The binder covers a mostly helical surface, where charged and hydrophobic side chains lie side by side, along with an arginine-rich tail and a small patch of strand. This surface belongs to an ArnR1-like winged helix-turn-helix domain-containing protein from Pyrobaculum, and the binder is an antibody Fv.

Target sequence: MARKRRRSRLEIVIDILETVKAECKPPTRIATEANLAYDRMVKILEALVARGLVRENAGTFCISAEGLKLLESYSQWKWLLDLLGV

Starting design: VH: QVQLVQSGAEVRKPGASVTVSCKTSGYFKVPFLAVWVRQAPGQGLEWMGVIYSHFSLEYFAQKFKGRVTLTRDTSTSTVFMELSSLRSDDTAIYYCARSSVVDLFFDDEEEEDFWGQGTLVTVSS VL: DIVMTQSPLSLPVTPGEAASISCRSSQSLEFKNDDDELDWYLQKPGQSPQLLIYLVSNNHTGVPHRFSGSGSGTEFTLKISRVEAEDVGVYYCMQSVHVSTFGQGTKVEIK

Residues are numbered sequentially along each chain, without an antibody numbering scheme. Every structure and every change in binding described here is predicted, and none is measured.

## Step 1

Problem: What happens on changing heavy-chain tyrosine 52 to phenylalanine and histidine 54 to alanine?

Solution: Predicted affinity falls, and the starting design remains the running best. Tyr52 lies against target Val42, Lys43 and Glu46, while His54 has no consistent contact. The mutant cannot be placed reliably, so contacts cannot explain the loss.

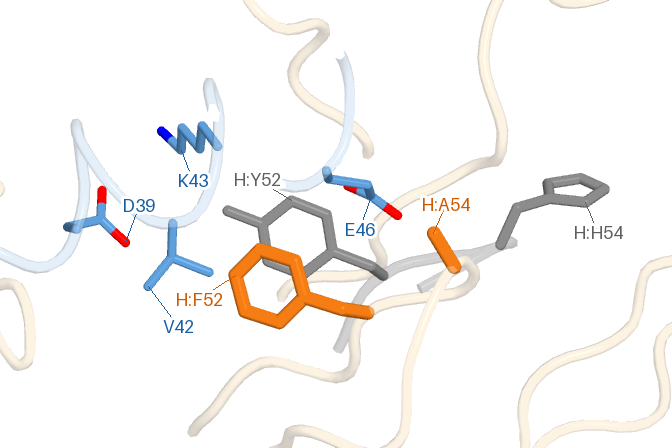
Heavy-chain tyrosine 52 to phenylalanine and histidine 54 to alanine, with old side chains gray, new ones orange, and target Asp39, Val42, Lys43 and Glu46 blue. Here and below, any dashes link polar atoms that lie close in one sampled model; the discussion ignores those that don't recur across predictions.

## Step 2

Problem: How does the design fare with heavy-chain serine 56 to asparagine and serine 99 to alanine?

Solution: It is less likely to bind, by the model, and is dropped. Ser56 hydrogen-bonds to target Glu56, and Ser99 has no regular partner. The mutant's position is uncertain, leaving the cause open.

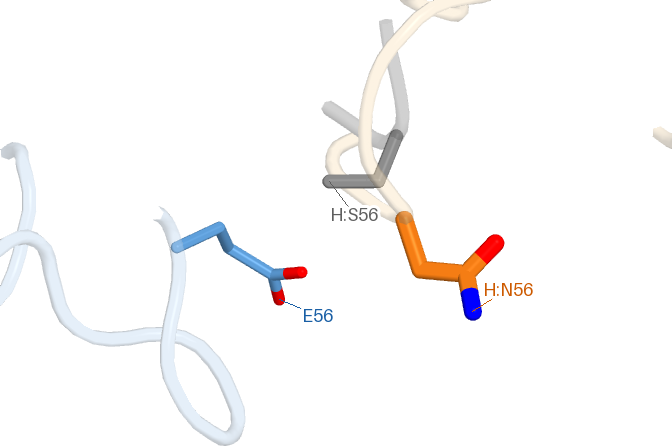
Heavy-chain serine 56 to asparagine, beside target Glu56.

## Step 3

Problem: What follows from heavy-chain valine 30 to proline and phenylalanine 55 to isoleucine?

Solution: Computed binding goes up, and both mutations enter the running best. Position 30 has no lasting contact either way. Ile55 keeps phenylalanine's contacts with target Glu46, Val49 and Phe61, but gives up Val42 and Leu45. The backbones of heavy-chain Ile55 and Ser53 now hydrogen-bond to target Glu46. A better-seated loop may be the reason, though either mutation could contribute.

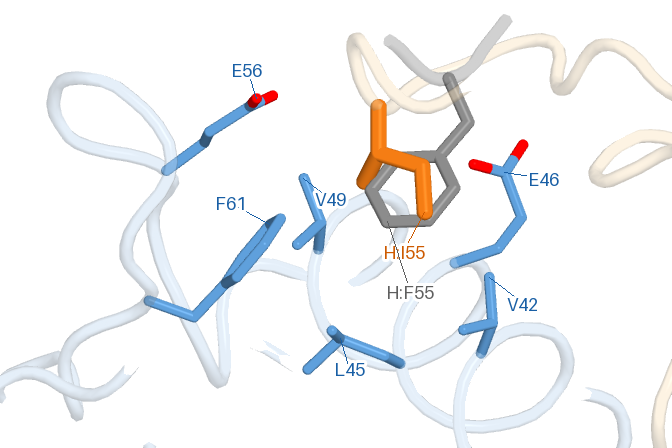
Heavy-chain phenylalanine 55 to isoleucine, among target Glu46, Val49 and Phe61.

## Step 4

Problem: What is the effect of heavy-chain leucine 104 to isoleucine and aspartate 107 to leucine?

Solution: Predicted affinity holds about level, and neither is kept. Ile104 retains target Val13 and Leu48 but loses Ala47 and Arg51. Leu107 hydrogen-bonds to target Arg9 through its backbone, where aspartate uses its side chain. A new salt bridge from heavy-chain Asp103 to target Arg51 may offset the lost packing.

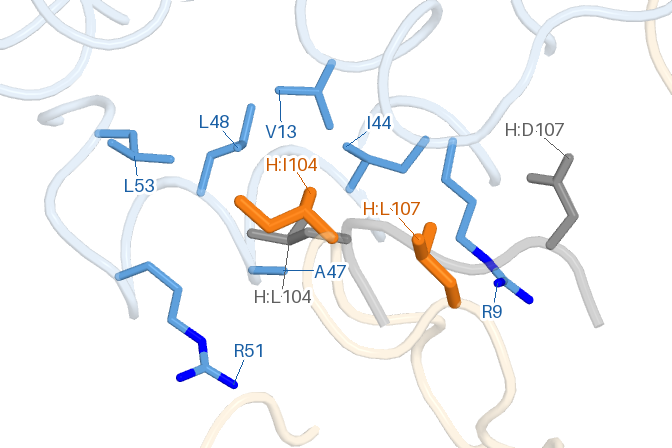
Heavy-chain leucine 104 to isoleucine and aspartate 107 to leucine, near target Arg9, Val13, Leu48 and Arg51.

## Step 5

Problem: What about heavy-chain leucine 104 to asparagine with light-chain phenylalanine 31 to glycine?

Solution: The pair is predicted to be harmless, but is not adopted. Asn104 only grazes target Arg9 and Arg51, and Gly31 loses the ring's contacts with target Leu36 and Ala37. Other residues may compensate: heavy-chain Phe105 reaches target Leu48, and light-chain Val97 reaches target Ala37.

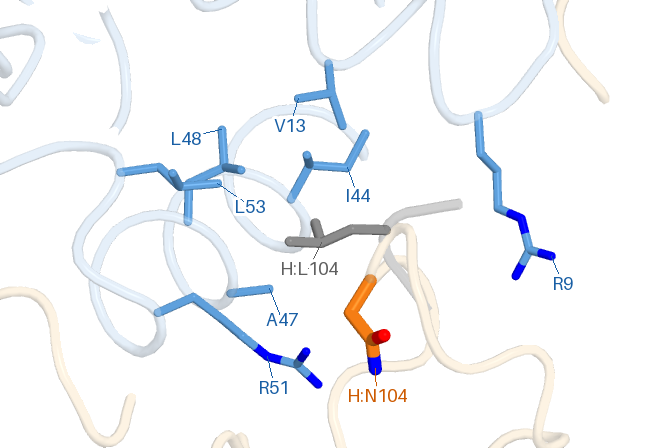
Heavy-chain leucine 104 to asparagine, with target Arg9, Val13, Leu48 and Arg51.

## Step 6

Problem: How do light-chain aspartate 35 to tyrosine and glutamate 37 to aspartate fare?

Solution: Computed binding hardly moves, so the running best stands. Tyr35 replaces a salt bridge to target Arg6 with a hydrogen bond and still rests against it, perhaps a fair exchange. The shorter Asp37 withdraws from target Ala37 and mostly from Arg40, but also escapes the like charge of target Asp39.

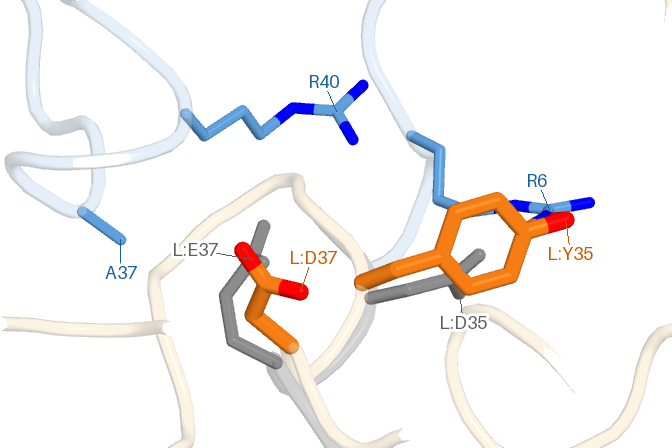
Light-chain aspartate 35 to tyrosine and glutamate 37 to aspartate, near target Arg6, Ala37 and Arg40.

## Step 7

Problem: What comes of heavy-chain isoleucine 55 to proline and aspartate 107 to threonine?

Solution: The modelled interaction gets much weaker, and both are discarded. Pro55 loses target Glu46, Val49 and Phe61, its neighbours lose contacts too, and Thr107 merely brushes target Arg9. Proline has no backbone NH to donate to Glu46, which makes it the likelier cause.

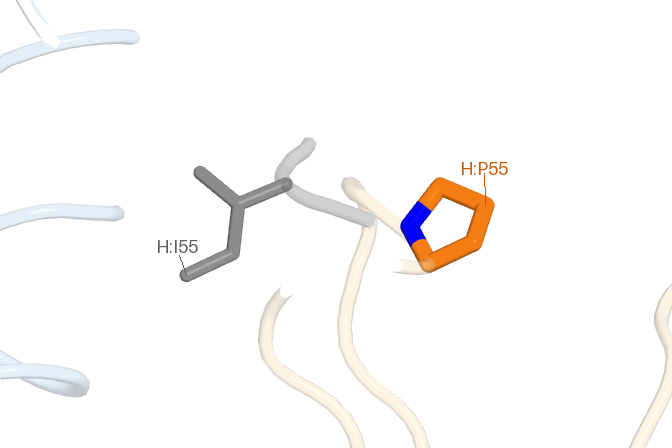
Heavy-chain isoleucine 55 to proline, with the old binder laid onto the new pose.

## Step 8

Problem: Where do heavy-chain leucine 33 to isoleucine and aspartate 107 to alanine leave the design?

Solution: It is about as likely to bind, by the model, and neither is kept. Ile33 meets target Lys43 as leucine does. Ala107 gives up target Ser8 and the hydrogen bond to the Arg9 backbone, suggesting that these contacts are dispensable.

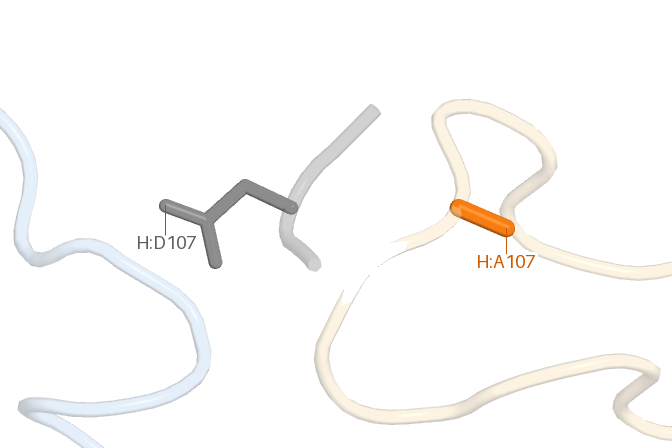
Heavy-chain aspartate 107 to alanine, with the old binder laid onto the new pose.

## Step 9

Problem: What results from heavy-chain phenylalanine 32 to lysine and light-chain histidine 98 to isoleucine?

Solution: The pair is predicted to be harmful and is dropped. Lys32 makes fuller contact with target Glu46, and Ile98 preserves contact with target Tyr38. However, heavy-chain Pro31 loses target Glu46 and Ala47, and heavy-chain Ser53 loses its backbone bond to that glutamate. Placing a positive charge there may disturb the existing fit.

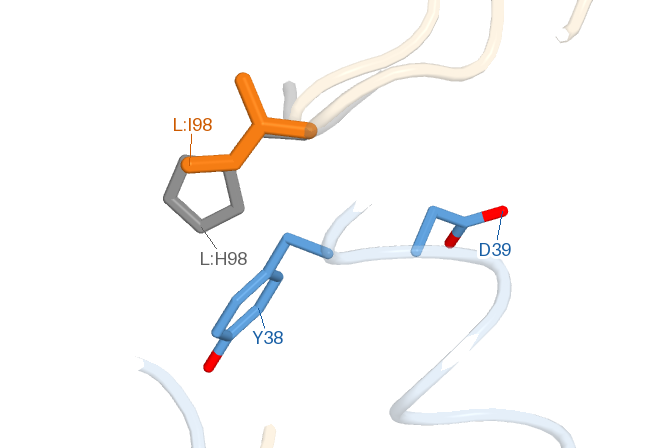
Light-chain histidine 98 to isoleucine, beside target Tyr38 and Asp39.

## Step 10

Problem: What do light-chain aspartate 34 to tryptophan and glutamate 37 to threonine do?

Solution: Predicted affinity is essentially unchanged, as is the running best. Trp34 leans on target Arg7 in place of salt bridges to Arg7 and Arg40, while Thr37 keeps target Ala37 and Arg40. Light-chain Asp35 picks up a bridge to target Arg40, possibly covering the loss.

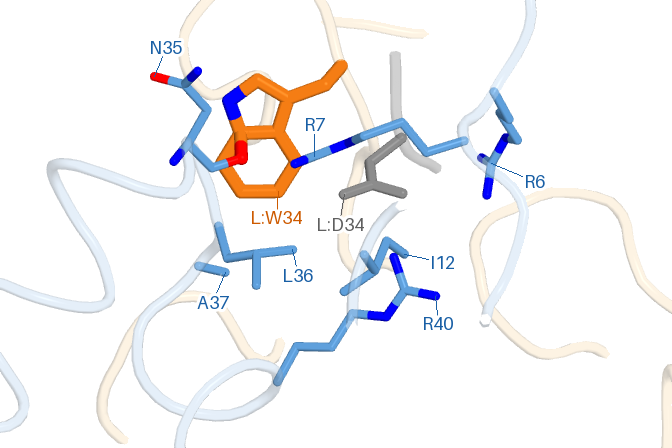
Light-chain aspartate 34 to tryptophan, near target Arg6, Arg7 and Arg40.

## Step 11

Problem: What happens when heavy-chain leucine 33 to tyrosine joins light-chain lysine 32 to serine and aspartate 35 to proline?

Solution: The modelled interaction gets stronger, and all three are carried forward. Tyr33 adds a hydrogen bond to the packing against target Lys43. Ser32, like lysine, only skims target Arg7 and Asn35, but removes a positive charge near the basic tail. Pro35 stays against target Arg6 without the salt bridge. The new bond and reduced repulsion are both plausible reasons, and neither is isolated.

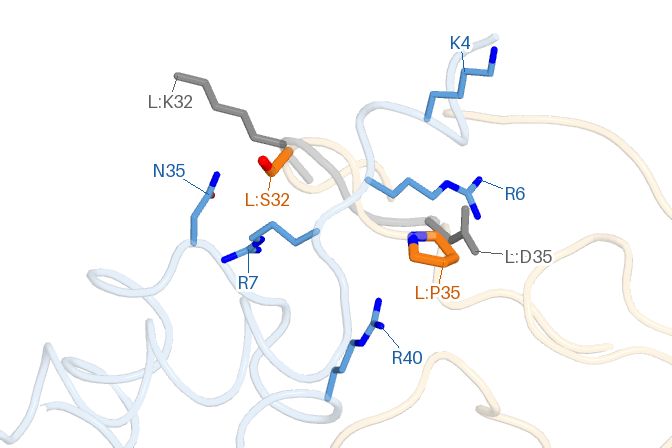
Light-chain aspartate 35 to proline and lysine 32 to serine, near target Arg6, Arg7 and Asn35.

## Step 12

Problem: How does the design respond to heavy-chain proline 31 to glycine and valine 101 to isoleucine, plus light-chain valine 97 to phenylalanine?

Solution: Computed binding stays about the same, and none is retained. Gly31 loosens contact with target Glu46, Ala47 and Ala50, while Ile101 engages target Lys43, Ile44 and Arg51. Phe97 trades backbone bonds with target Tyr38 and Asp39 for contact with Ala37. Gains and losses may cancel.

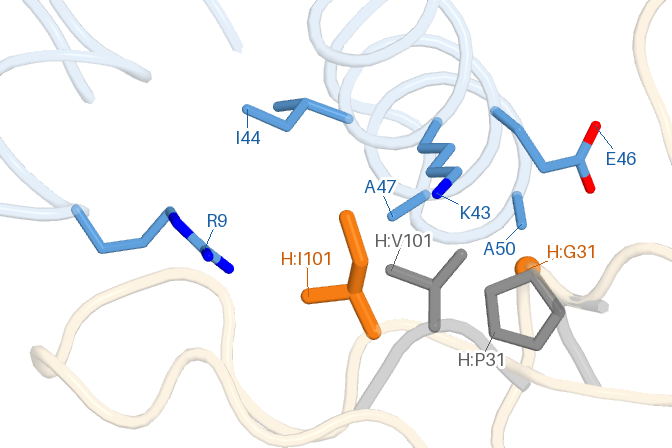
Heavy-chain valine 101 to isoleucine and proline 31 to glycine, along target Lys43, Ile44, Glu46 and Ala47.

## Step 13

Problem: What about heavy-chain proline 31 to glycine with tyrosine 52 to phenylalanine?

Solution: Predicted affinity rises, making this the running best. Phe52 covers target Val42, Lys43 and Glu46 just as tyrosine does. Gly31 again makes little contact, but the backbone of heavy-chain Phe32 now bonds to target Glu46, perhaps helped by glycine's flexibility. Each mutation appears earlier without a gain, so their value seems to depend on context.

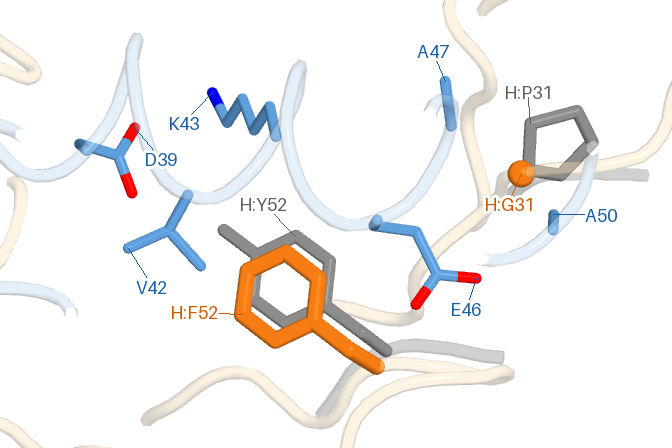
Heavy-chain tyrosine 52 to phenylalanine and proline 31 to glycine, with target Val42, Lys43, Glu46 and Ala47.

## Step 14

Problem: What follows from light-chain aspartate 34 to valine and valine 99 to glycine?

Solution: The modelled interaction is about as strong, and the running best stands. Val34 exchanges a salt bridge to target Arg7 for packing against Ile12 and Arg40, and Gly99 just reaches target Asp39. Light-chain Val97 loses its backbone bonds, while light-chain Asn33 regains one with target Arg7, possibly evening things out.

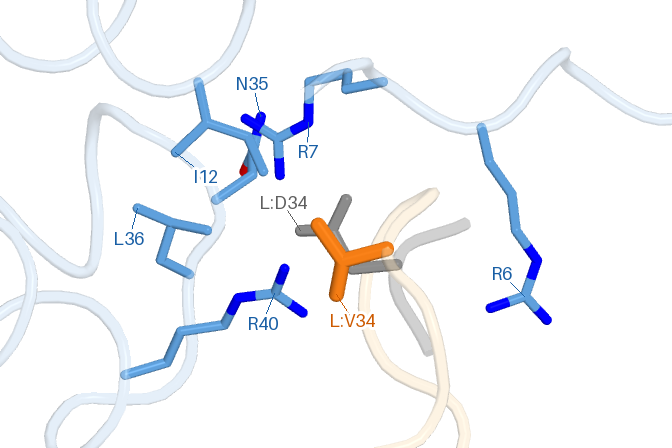
Light-chain aspartate 34 to valine, near target Arg7, Ile12 and Arg40.

## Step 15

Problem: How do heavy-chain isoleucine 55 to leucine and leucine 104 to phenylalanine fare?

Solution: Computed binding goes down, so both are dropped. Leu55 keeps isoleucine's contacts and adds target Val42 and Leu45. Phe104 holds target Val13 but leaves Ala47, Leu48 and Arg51 for Arg9 and Ile44. Since asparagine at 104 sheds contacts without a net cost, lost packing alone is an unconvincing explanation. The ring's bulk or the shape of Leu55 may matter.

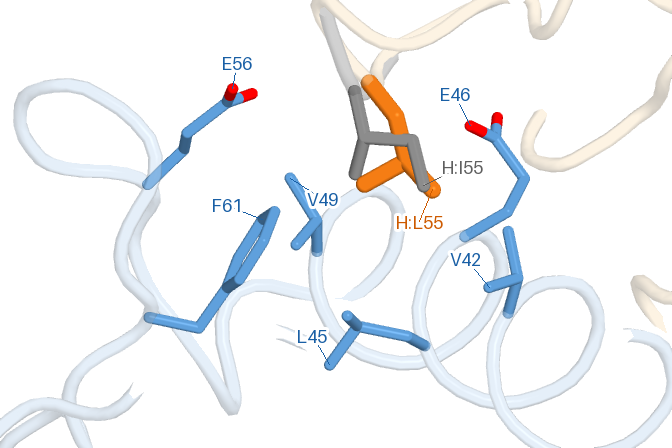
Heavy-chain isoleucine 55 to leucine, among target Val42, Leu45, Glu46, Val49 and Phe61.

## Step 16

Problem: What is the effect of heavy-chain glycine 31 to arginine and tyrosine 33 to glutamine?

Solution: By the model, this design is less likely to bind, and it is set aside. Arg31 forms a salt bridge with target Glu46 but sits near the like-charged target Arg51. Gln33 still meets target Lys43. Heavy-chain Phe32, His54 and Ile55 lose their backbone bonds to target Glu46, which may outweigh the new bridge.

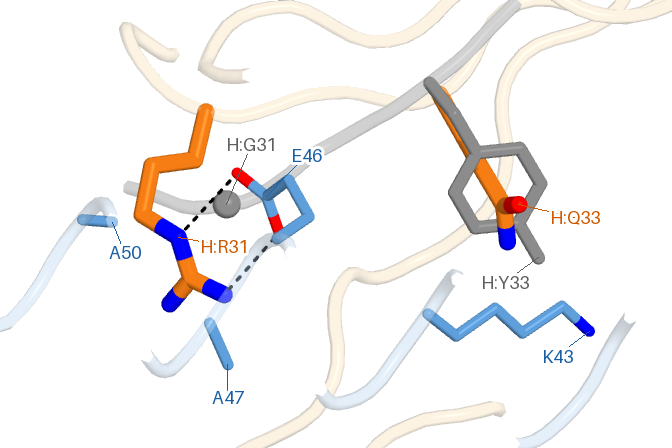
Heavy-chain glycine 31 to arginine and tyrosine 33 to glutamine near target Lys43, Glu46, Ala47 and Ala50, with the old binder laid onto the new pose.

## Step 17

Problem: What comes of heavy-chain phenylalanine 52 to glycine and light-chain phenylalanine 31 to histidine?

Solution: Predicted affinity falls sharply, and neither is kept. Gly52 loses target Val42 and Lys43 and scarcely reaches Glu46. His31 keeps target Ala37 but loses Asn35 and Leu36. Because light-chain position 31 tolerates even glycine in step 5, the missing ring at heavy-chain 52 is the likelier cause.

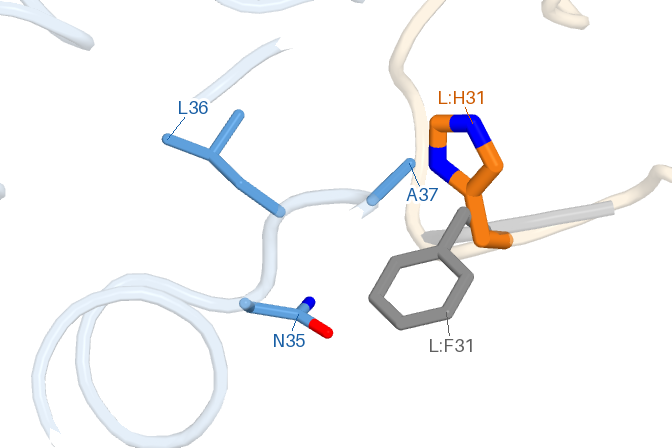
Light-chain phenylalanine 31 to histidine, beside target Asn35, Leu36 and Ala37.

## Step 18

Problem: What results from heavy-chain serine 56 to proline and leucine 104 to valine?

Solution: The modelled interaction gets weaker, and the running best stands. Pro56 touches target Glu56 but lacks serine's backbone hydrogen bond to it. The shorter Val104 keeps target Val13 and Leu48 while losing Ala47 and Arg51. Isoleucine gives the same pattern without a net cost in step 4, so suspicion falls on the proline.

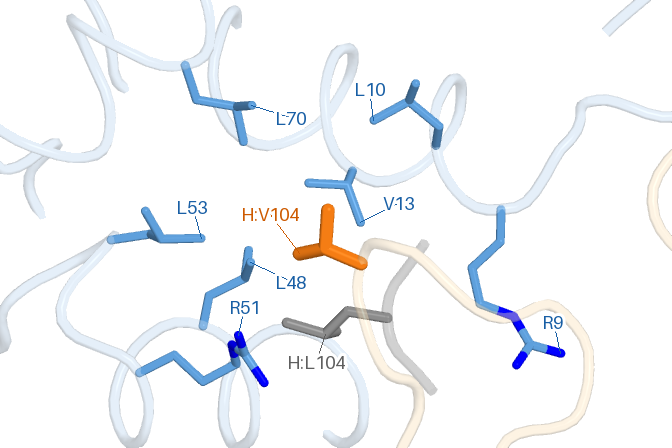
Heavy-chain leucine 104 to valine, near target Val13, Leu48 and Arg51.

## What the predictions favor

The overall best is the design from step 13, with a confidently modelled interface and predicted binding far above the start. It carries heavy-chain Pro30, Gly31, Tyr33, Phe52 and Ile55, and light-chain Ser32 and Pro35.

Final design: VH: QVQLVQSGAEVRKPGASVTVSCKTSGYFKPGFYAVWVRQAPGQGLEWMGVIFSHISLEYFAQKFKGRVTLTRDTSTSTVFMELSSLRSDDTAIYYCARSSVVDLFFDDEEEEDFWGQGTLVTVSS VL: DIVMTQSPLSLPVTPGEAASISCRSSQSLEFSNDPDELDWYLQKPGQSPQLLIYLVSNNHTGVPHRFSGSGSGTEFTLKISRVEAEDVGVYYCMQSVHVSTFGQGTKVEIK

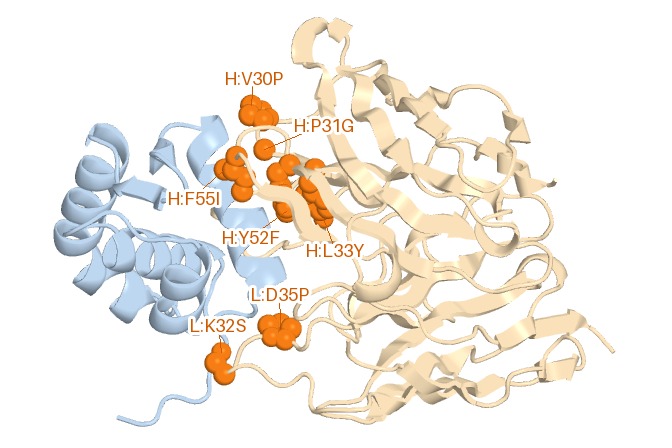
The whole final complex, with the target pale blue, the binder pale orange and side chains that differ from the start as orange spheres.

The predictions favor a binder that surrounds target Glu46 with backbone hydrogen bonds, here from heavy-chain positions 32, 53, 54 and 55. Nearby on the heavy chain, they favor an aromatic ring at 52 over target Val42 and Lys43, isoleucine at 55 against target Val49 and Phe61, tyrosine at 33 beside target Lys43, glycine at 31 and serine at 56. These preferences are inferred from mutations made in combination.

Heavy-chain Leu104 suits the hydrophobic patch at target Val13 and Leu48, although this position and heavy-chain 107 accept some substitutions. Light-chain positions 31, 34, 35 and 37 are permissive, and their individual salt bridges to target arginines appear replaceable.

The predictions argue against proline at heavy-chain 55 or 56, removing the ring at 52, and positive side chains at heavy-chain 31 or 32. On this surface, preserving the backbone's hold on target Glu46 appears to matter more than offering it an opposite charge.